How can a small helical binder hold on to a surface that is part oily and part charged? The site on the target, Head Tail Connector Protein, mixes aliphatic and aromatic side chains with acidic and basic ones, and covering any polar group costs it some of its water.

Target sequence: MSDVVGAVDLETAKKQLRVEYTEDDALITAYIAAATAQCEQICGREIVKRTDSNALCESVDTVPAAVKTWVLLTVTDLYEKRGASESPVATGRRFYDHLLDGYRTF

Starting binder, 82 residues: SPDELTEEEVEEVAEIFIEIYREVKGPEIGRELRRDKDKIMAVVRALPRSLVMAVLLEAFEKIPQARPNLRRAREVFKKDLQ

Structure prediction before any mutation:
């Protein structure tokens, strides 16, 4: 269930969120996993391979920039919504959903 | 040296993305995205310069319909590619 391999590492996500402290590391890690799982659902394939012969990548290091971007923007949406305010990134969500179009199986 | 885009660069990148998606998905998607250009700019502005460049370079490598926009992108990232 929570065996999804995150498409971005924690340090990259923290830089995007501009979070320098460690108190939210477990929360952000959970958001990375959730965003990656959603990405896998949208693409119809594993992003970083676990069992899927049609996985996009063998390791996090080779995840395409477009997929990393989608995951980062989704993590940003998740993290900022917990503050009860709408972010500029959330309002642009429809645009970045197209980032995954080249990587869908369907 | 900052990993940021200027506002002029943000706008040009947004136009490049809109044109790539129009060429890939057709004029209706292009019109939809153009109506939301300010939102697209907000997304581009939020991203590191280096990541935006990587996204575009990947598109030009993988998507033949994106390649007519290569020259425009090279102009934005001229110093980064040299």

All structures and outcomes here are computed predictions, with no experimental check. Each variant is built on and compared with the template, the best design so far. Mutations are always in the binder.

## Variant 1

What follows from Y to F at position 21 (helix 1) and A to M at 59 (helix 3)?

Prediction: It scores above the starting design and becomes the template. F21 lies against target F95 and H98 as tyrosine did, perhaps more comfortably without the hydroxyl. Position 59 makes no lasting target contact before or after. Neither mutation can be credited alone.

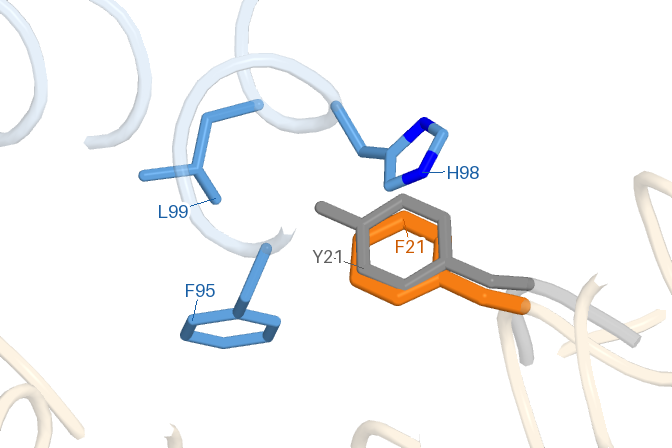
Y to F at 21 beside target F95, H98 and L99, with the old side chain gray, the new orange and the target blue. Each close-up shows one of several predicted models, with close polar atoms joined by dashes; a bond that most other predictions lack is treated as absent in the text.

## Variant 2

What about I to N at 29, L to V at 33 and V to Y at 43 (helix 2), plus L to T at loop position 47?

Prediction: Binding is computed to be far weaker, with no reliable placement. The old residues met target H98, F95, L73 and T69, among others. Smaller or more polar replacements may weaken this packing, and tyrosine may crowd it.

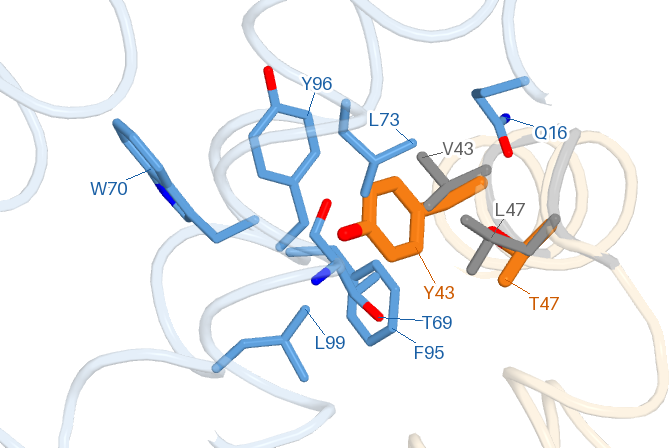
V to Y at 43 and L to T at 47, overlaid on the template's pose near target T69, L73 and F95.

## Variant 3

Now take F to S at 17 (helix 1), K to S at 39 (helix 2), and L to H at 51 and K to M at 62 (helix 3). What happens?

Prediction: The variant scores far below the template, and its position is uncertain. Binder F17 had leaned on target F95, and L51 on T69, so lost nonpolar cover is a plausible cause.

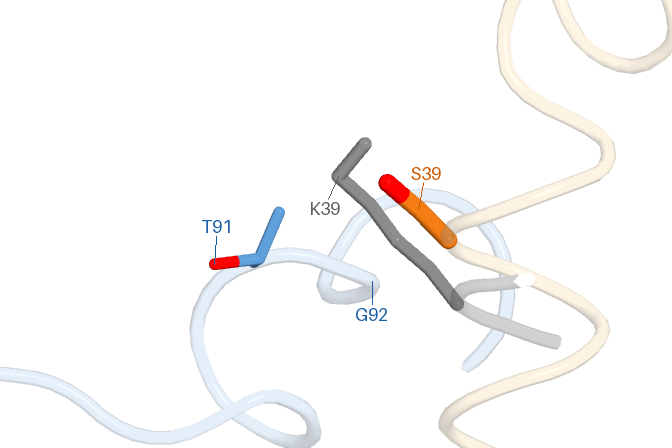
K to S at 39 near target T91 and G92.

## Variant 4

How do F to I at 17 and K to P at 62 fare?

Prediction: Much worse binding is expected, without a dependable pose. Isoleucine may not replace the ring against target F95. K62 only grazed target Y103, but proline could distort helix 3.

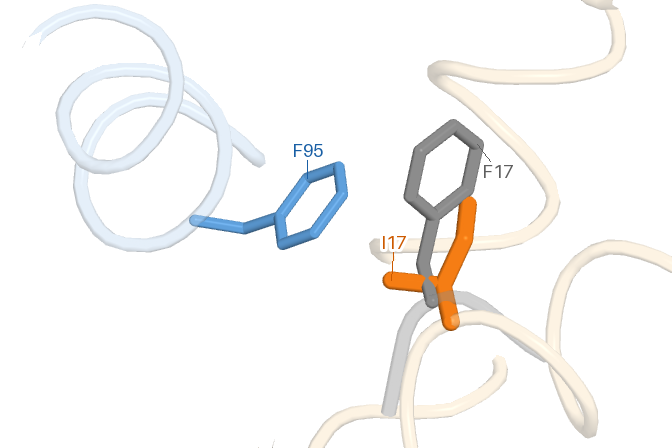
F to I at 17 beside target F95.

## Variant 5

What comes of K to L at 25 (helix 1) with A to R at 46 (helix 2)?

Prediction: The pair is computed to be strongly unfavorable, leaving the complex ill defined. K25 had touched target H98 and formed a salt bridge with D101, which leucine cannot do. A46 had a backbone hydrogen bond to target Q16.

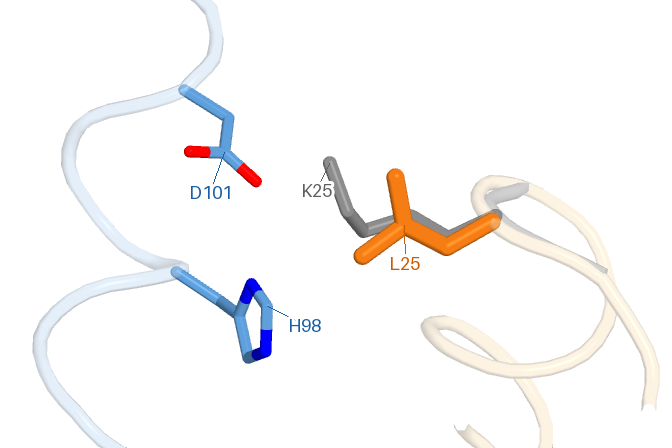
K to L at 25, overlaid on the template's pose near target H98 and D101.

## Variant 6

And K to S at 25 alone?

Prediction: It is predicted to bind more weakly, with no trustworthy pose. Serine is polar but short and neutral, suggesting that target D101 calls for lysine's reach and charge.

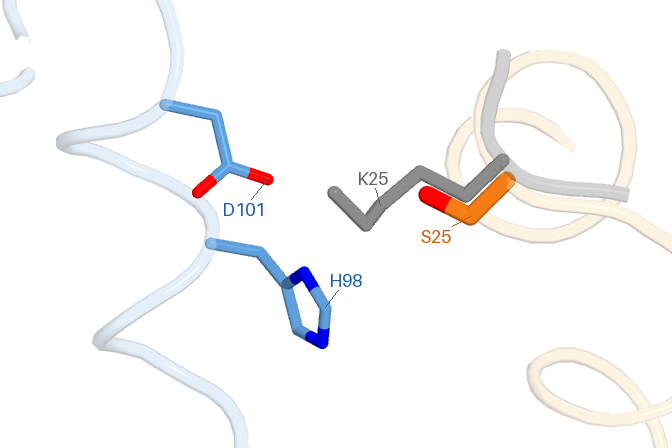
K to S at 25 near target H98 and D101.

## Variant 7

What does A to R at 46 do by itself?

Prediction: It is predicted to improve binding, and joins the template. Arginine keeps the backbone bond to target Q16, adds a salt bridge to E80 and rests against V89. This points to the lysine's removal as the trouble in variant 5.

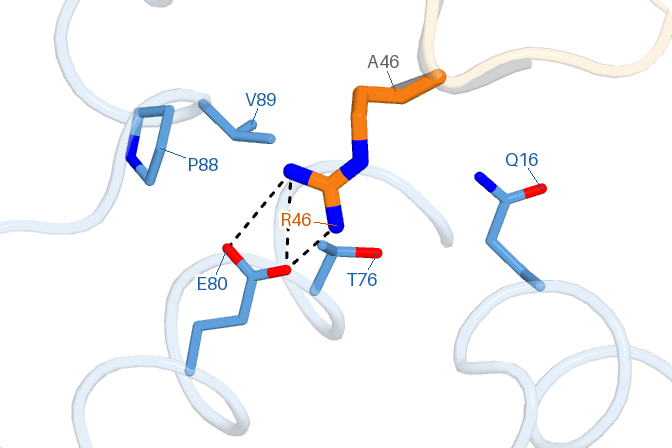
A to R at 46 among target Q16, E80 and V89.

## Variant 8

What if L to V at 33, K to E at 39, L to A at 47 and E to D at 58 (helix 3) come together?

Prediction: This scores below the template. The binder shifts, and E39 trades contact with target T91 for a salt bridge to R94. However, V33 loses target F95, A47 loses T69 and L73, and D58 loses the bond to A66's backbone. The shortened side chains seem to cost more than the new contacts repay.

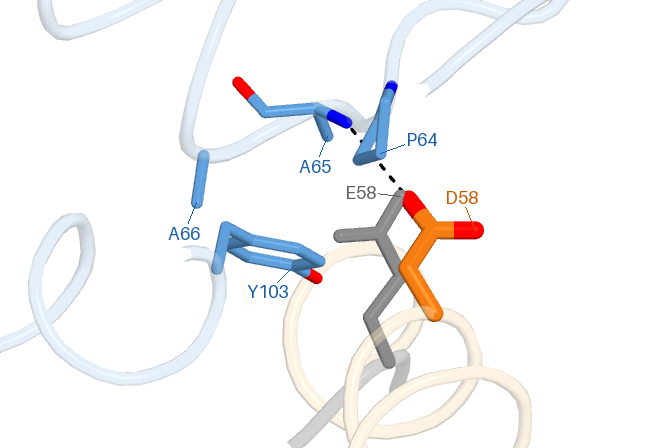
E to D at 58 near target P64, A65 and A66.

## Variant 9

Consider F to I at 21, K to I at 25, E to D at 32 (helix 2) and R to E at 46. What results?

Prediction: Binding is predicted to be greatly impaired, and no convincing pose emerges. The ring against target F95 and the positive partners of D101 and E80 are gone, and E46 could repel target E80.

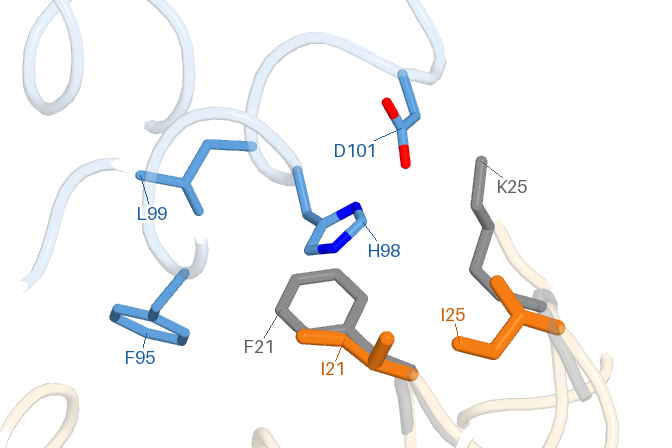
F to I at 21 and K to I at 25, overlaid on the template's pose near target F95, H98 and D101.

## Variant 10

What is the effect of K to E at 39, V to R at 43, S to E at 50 (helix 3) and I to H at loop position 63?

Prediction: The variant is predicted to bind much more tightly, and all four mutations carry forward. Like valine, R43 contacts target L73 and F95; it gives up G92 and Y96 but forms a salt bridge with D77. Binder K25 also gains a hydrogen bond to target H98. The other three new residues make no persistent target contact, so R43 is the likeliest contributor, though it is not isolated.

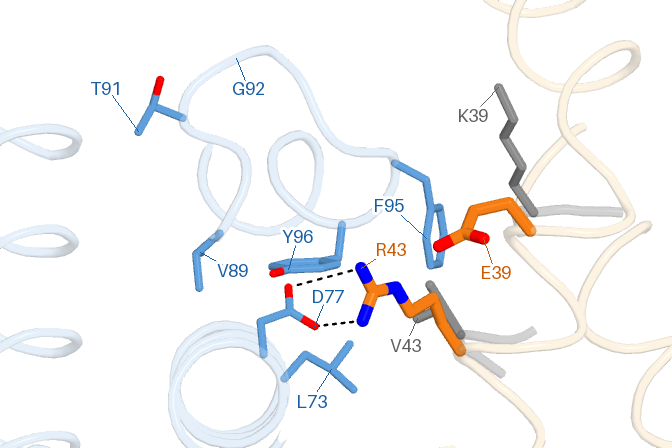
V to R at 43 and K to E at 39 near target L73, D77, T91 and F95.

## Variant 11

How does E to Q at 58 compare?

Prediction: It scores far below the template. Glutamine keeps the same packing on target P64 and A65 and the hydrogen bonds to the A65 and A66 backbone, so contacts do not explain the drop. Possibly a negative charge suits this spot at the start of a target helix.

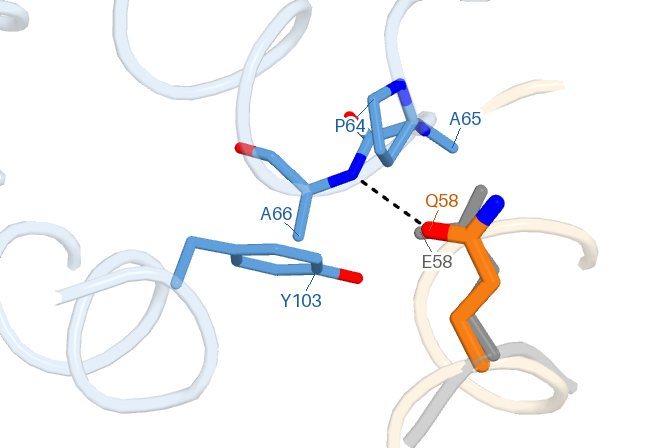
E to Q at 58 beside target P64, A65 and A66.

## Variant 12

What of L to F at 33, R to N at 43, R to K at 46 and K to E at 62?

Prediction: Far weaker binding is expected. F33 keeps leucine's contacts, but N43 loses target D77 and F95. K46 pairs with D77 instead of E80, leaving one salt bridge where there were two. E62 lets go of target G102 and Y103, which lysine held in this template. Any of these losses may matter.

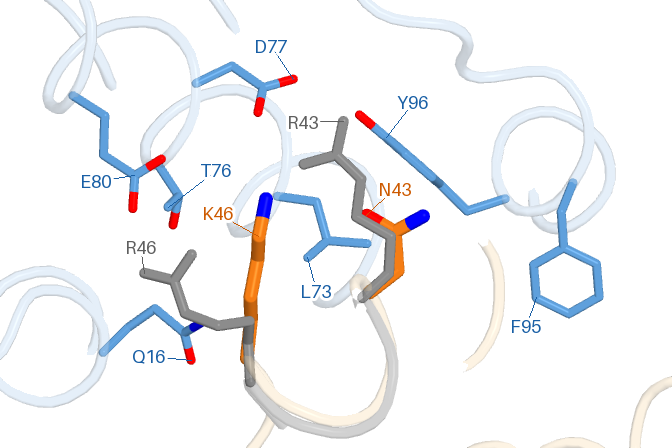
R to N at 43 and R to K at 46 near target L73, D77 and E80.

## Variant 13

Where do E to Y at 32 and E to D at 58 lead?

Prediction: They are computed to be highly unfavorable. Y32 gains a hydrogen bond to the backbone of target R93. D58 bonds to target Y103 but leaves P64, A65 and A66. As in variant 8, aspartate appears too short to do glutamate's job.

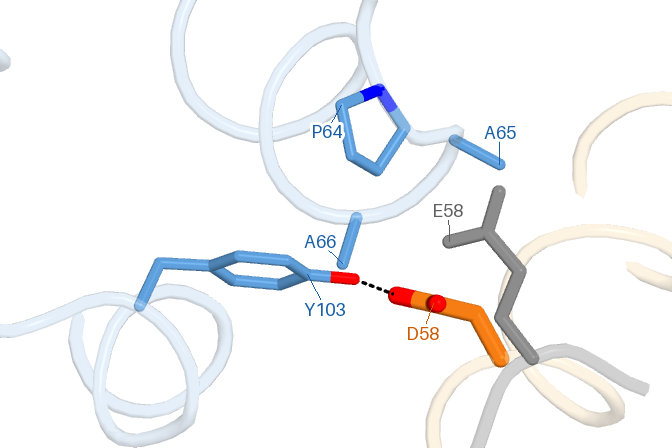
E to D at 58 near target A65, A66 and Y103.

## Variant 14

What happens with R back to V at 43 and L to E at 70 (helix 4)?

Prediction: The design is predicted to bind much worse. Valine regains target G92 and Y96 but forfeits the D77 salt bridge, which supports a role for arginine. Binder position 70 stays clear of the target, yet a charge there could unsettle the fold, so the cause is ambiguous.

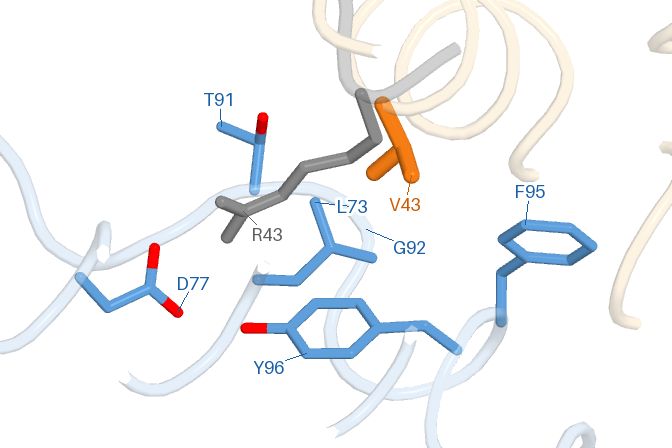
R to V at 43 among target L73, D77, F95 and Y96.

## Variant 15

How does V to T at 55 (helix 3) turn out?

Prediction: It scores about level with the template, which stays unchanged. Valine rested on target A65; threonine hydrogen-bonds to A65's backbone and to T69. These bonds may merely repay the cost of taking a hydroxyl out of water.

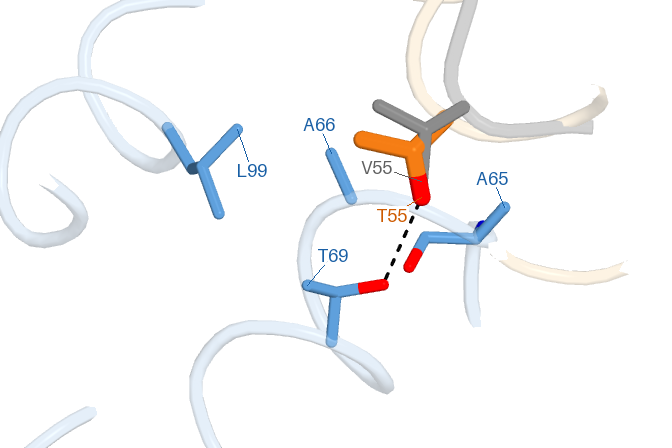
V to T at 55 near target A65, A66 and T69.

## Variant 16

What follows from E to R at loop position 4, L to V at 47, and L to A at 51 and A to R at 54 (helix 3)?

Prediction: Binding is predicted to suffer greatly. E4's salt bridge with target R18 gives way to neighboring positive charges, and A51 hardly reaches T69, which leucine covered along with A65. Both are plausible causes, since V47 and R54 keep roughly the old contacts.

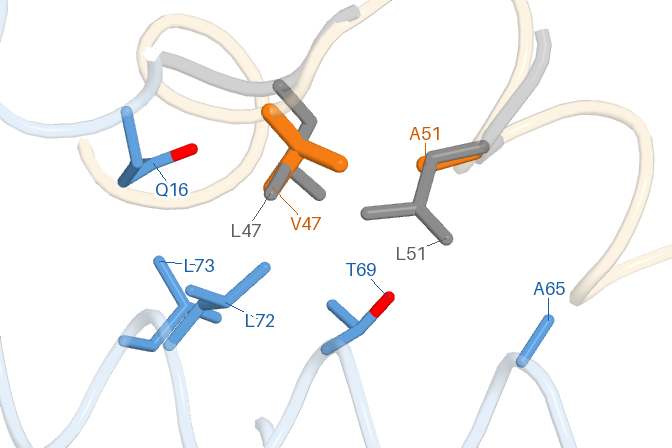
L to V at 47 and L to A at 51 near target A65, T69 and L73.

## What this target wants

Variant 10 is the best design overall, scoring far above the start with a confidently modelled interface: SPDELTEEEVEEVAEIFIEIFREVKGPEIGRELRRDKDEIMARVRRLPRELVMAVLLEMFEKHPQARPNLRRAREVFKKDLQ

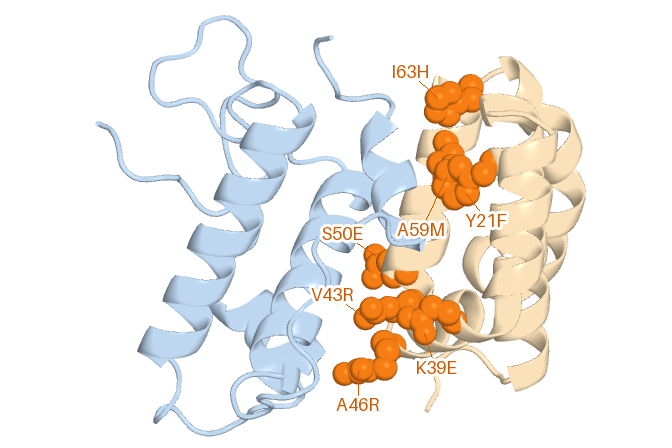
The final complex, with the target pale blue, the binder pale orange and side chains that differ from the start as orange spheres.

The predictions favor a nonpolar center: binder F17, F21, L33 and I40 around target F95, and L47 and L51 over the patch formed by target A65, T69 and L73. Around it they favor long, complementary charges, with binder K25, R43 and R46 facing target D101, D77 and E80, and binder E4 facing R18. Binder position 58 prefers glutamate against the A65 and A66 backbone, while 55 accepts valine or threonine.

They disfavor removing the charge at 25 or 58, the evidence from single mutations. Combined mutations also argue against shrinking the nonpolar side chains, shortening 58 or placing like charges together. Extra hydrogen bonds alone do not guarantee better predicted binding.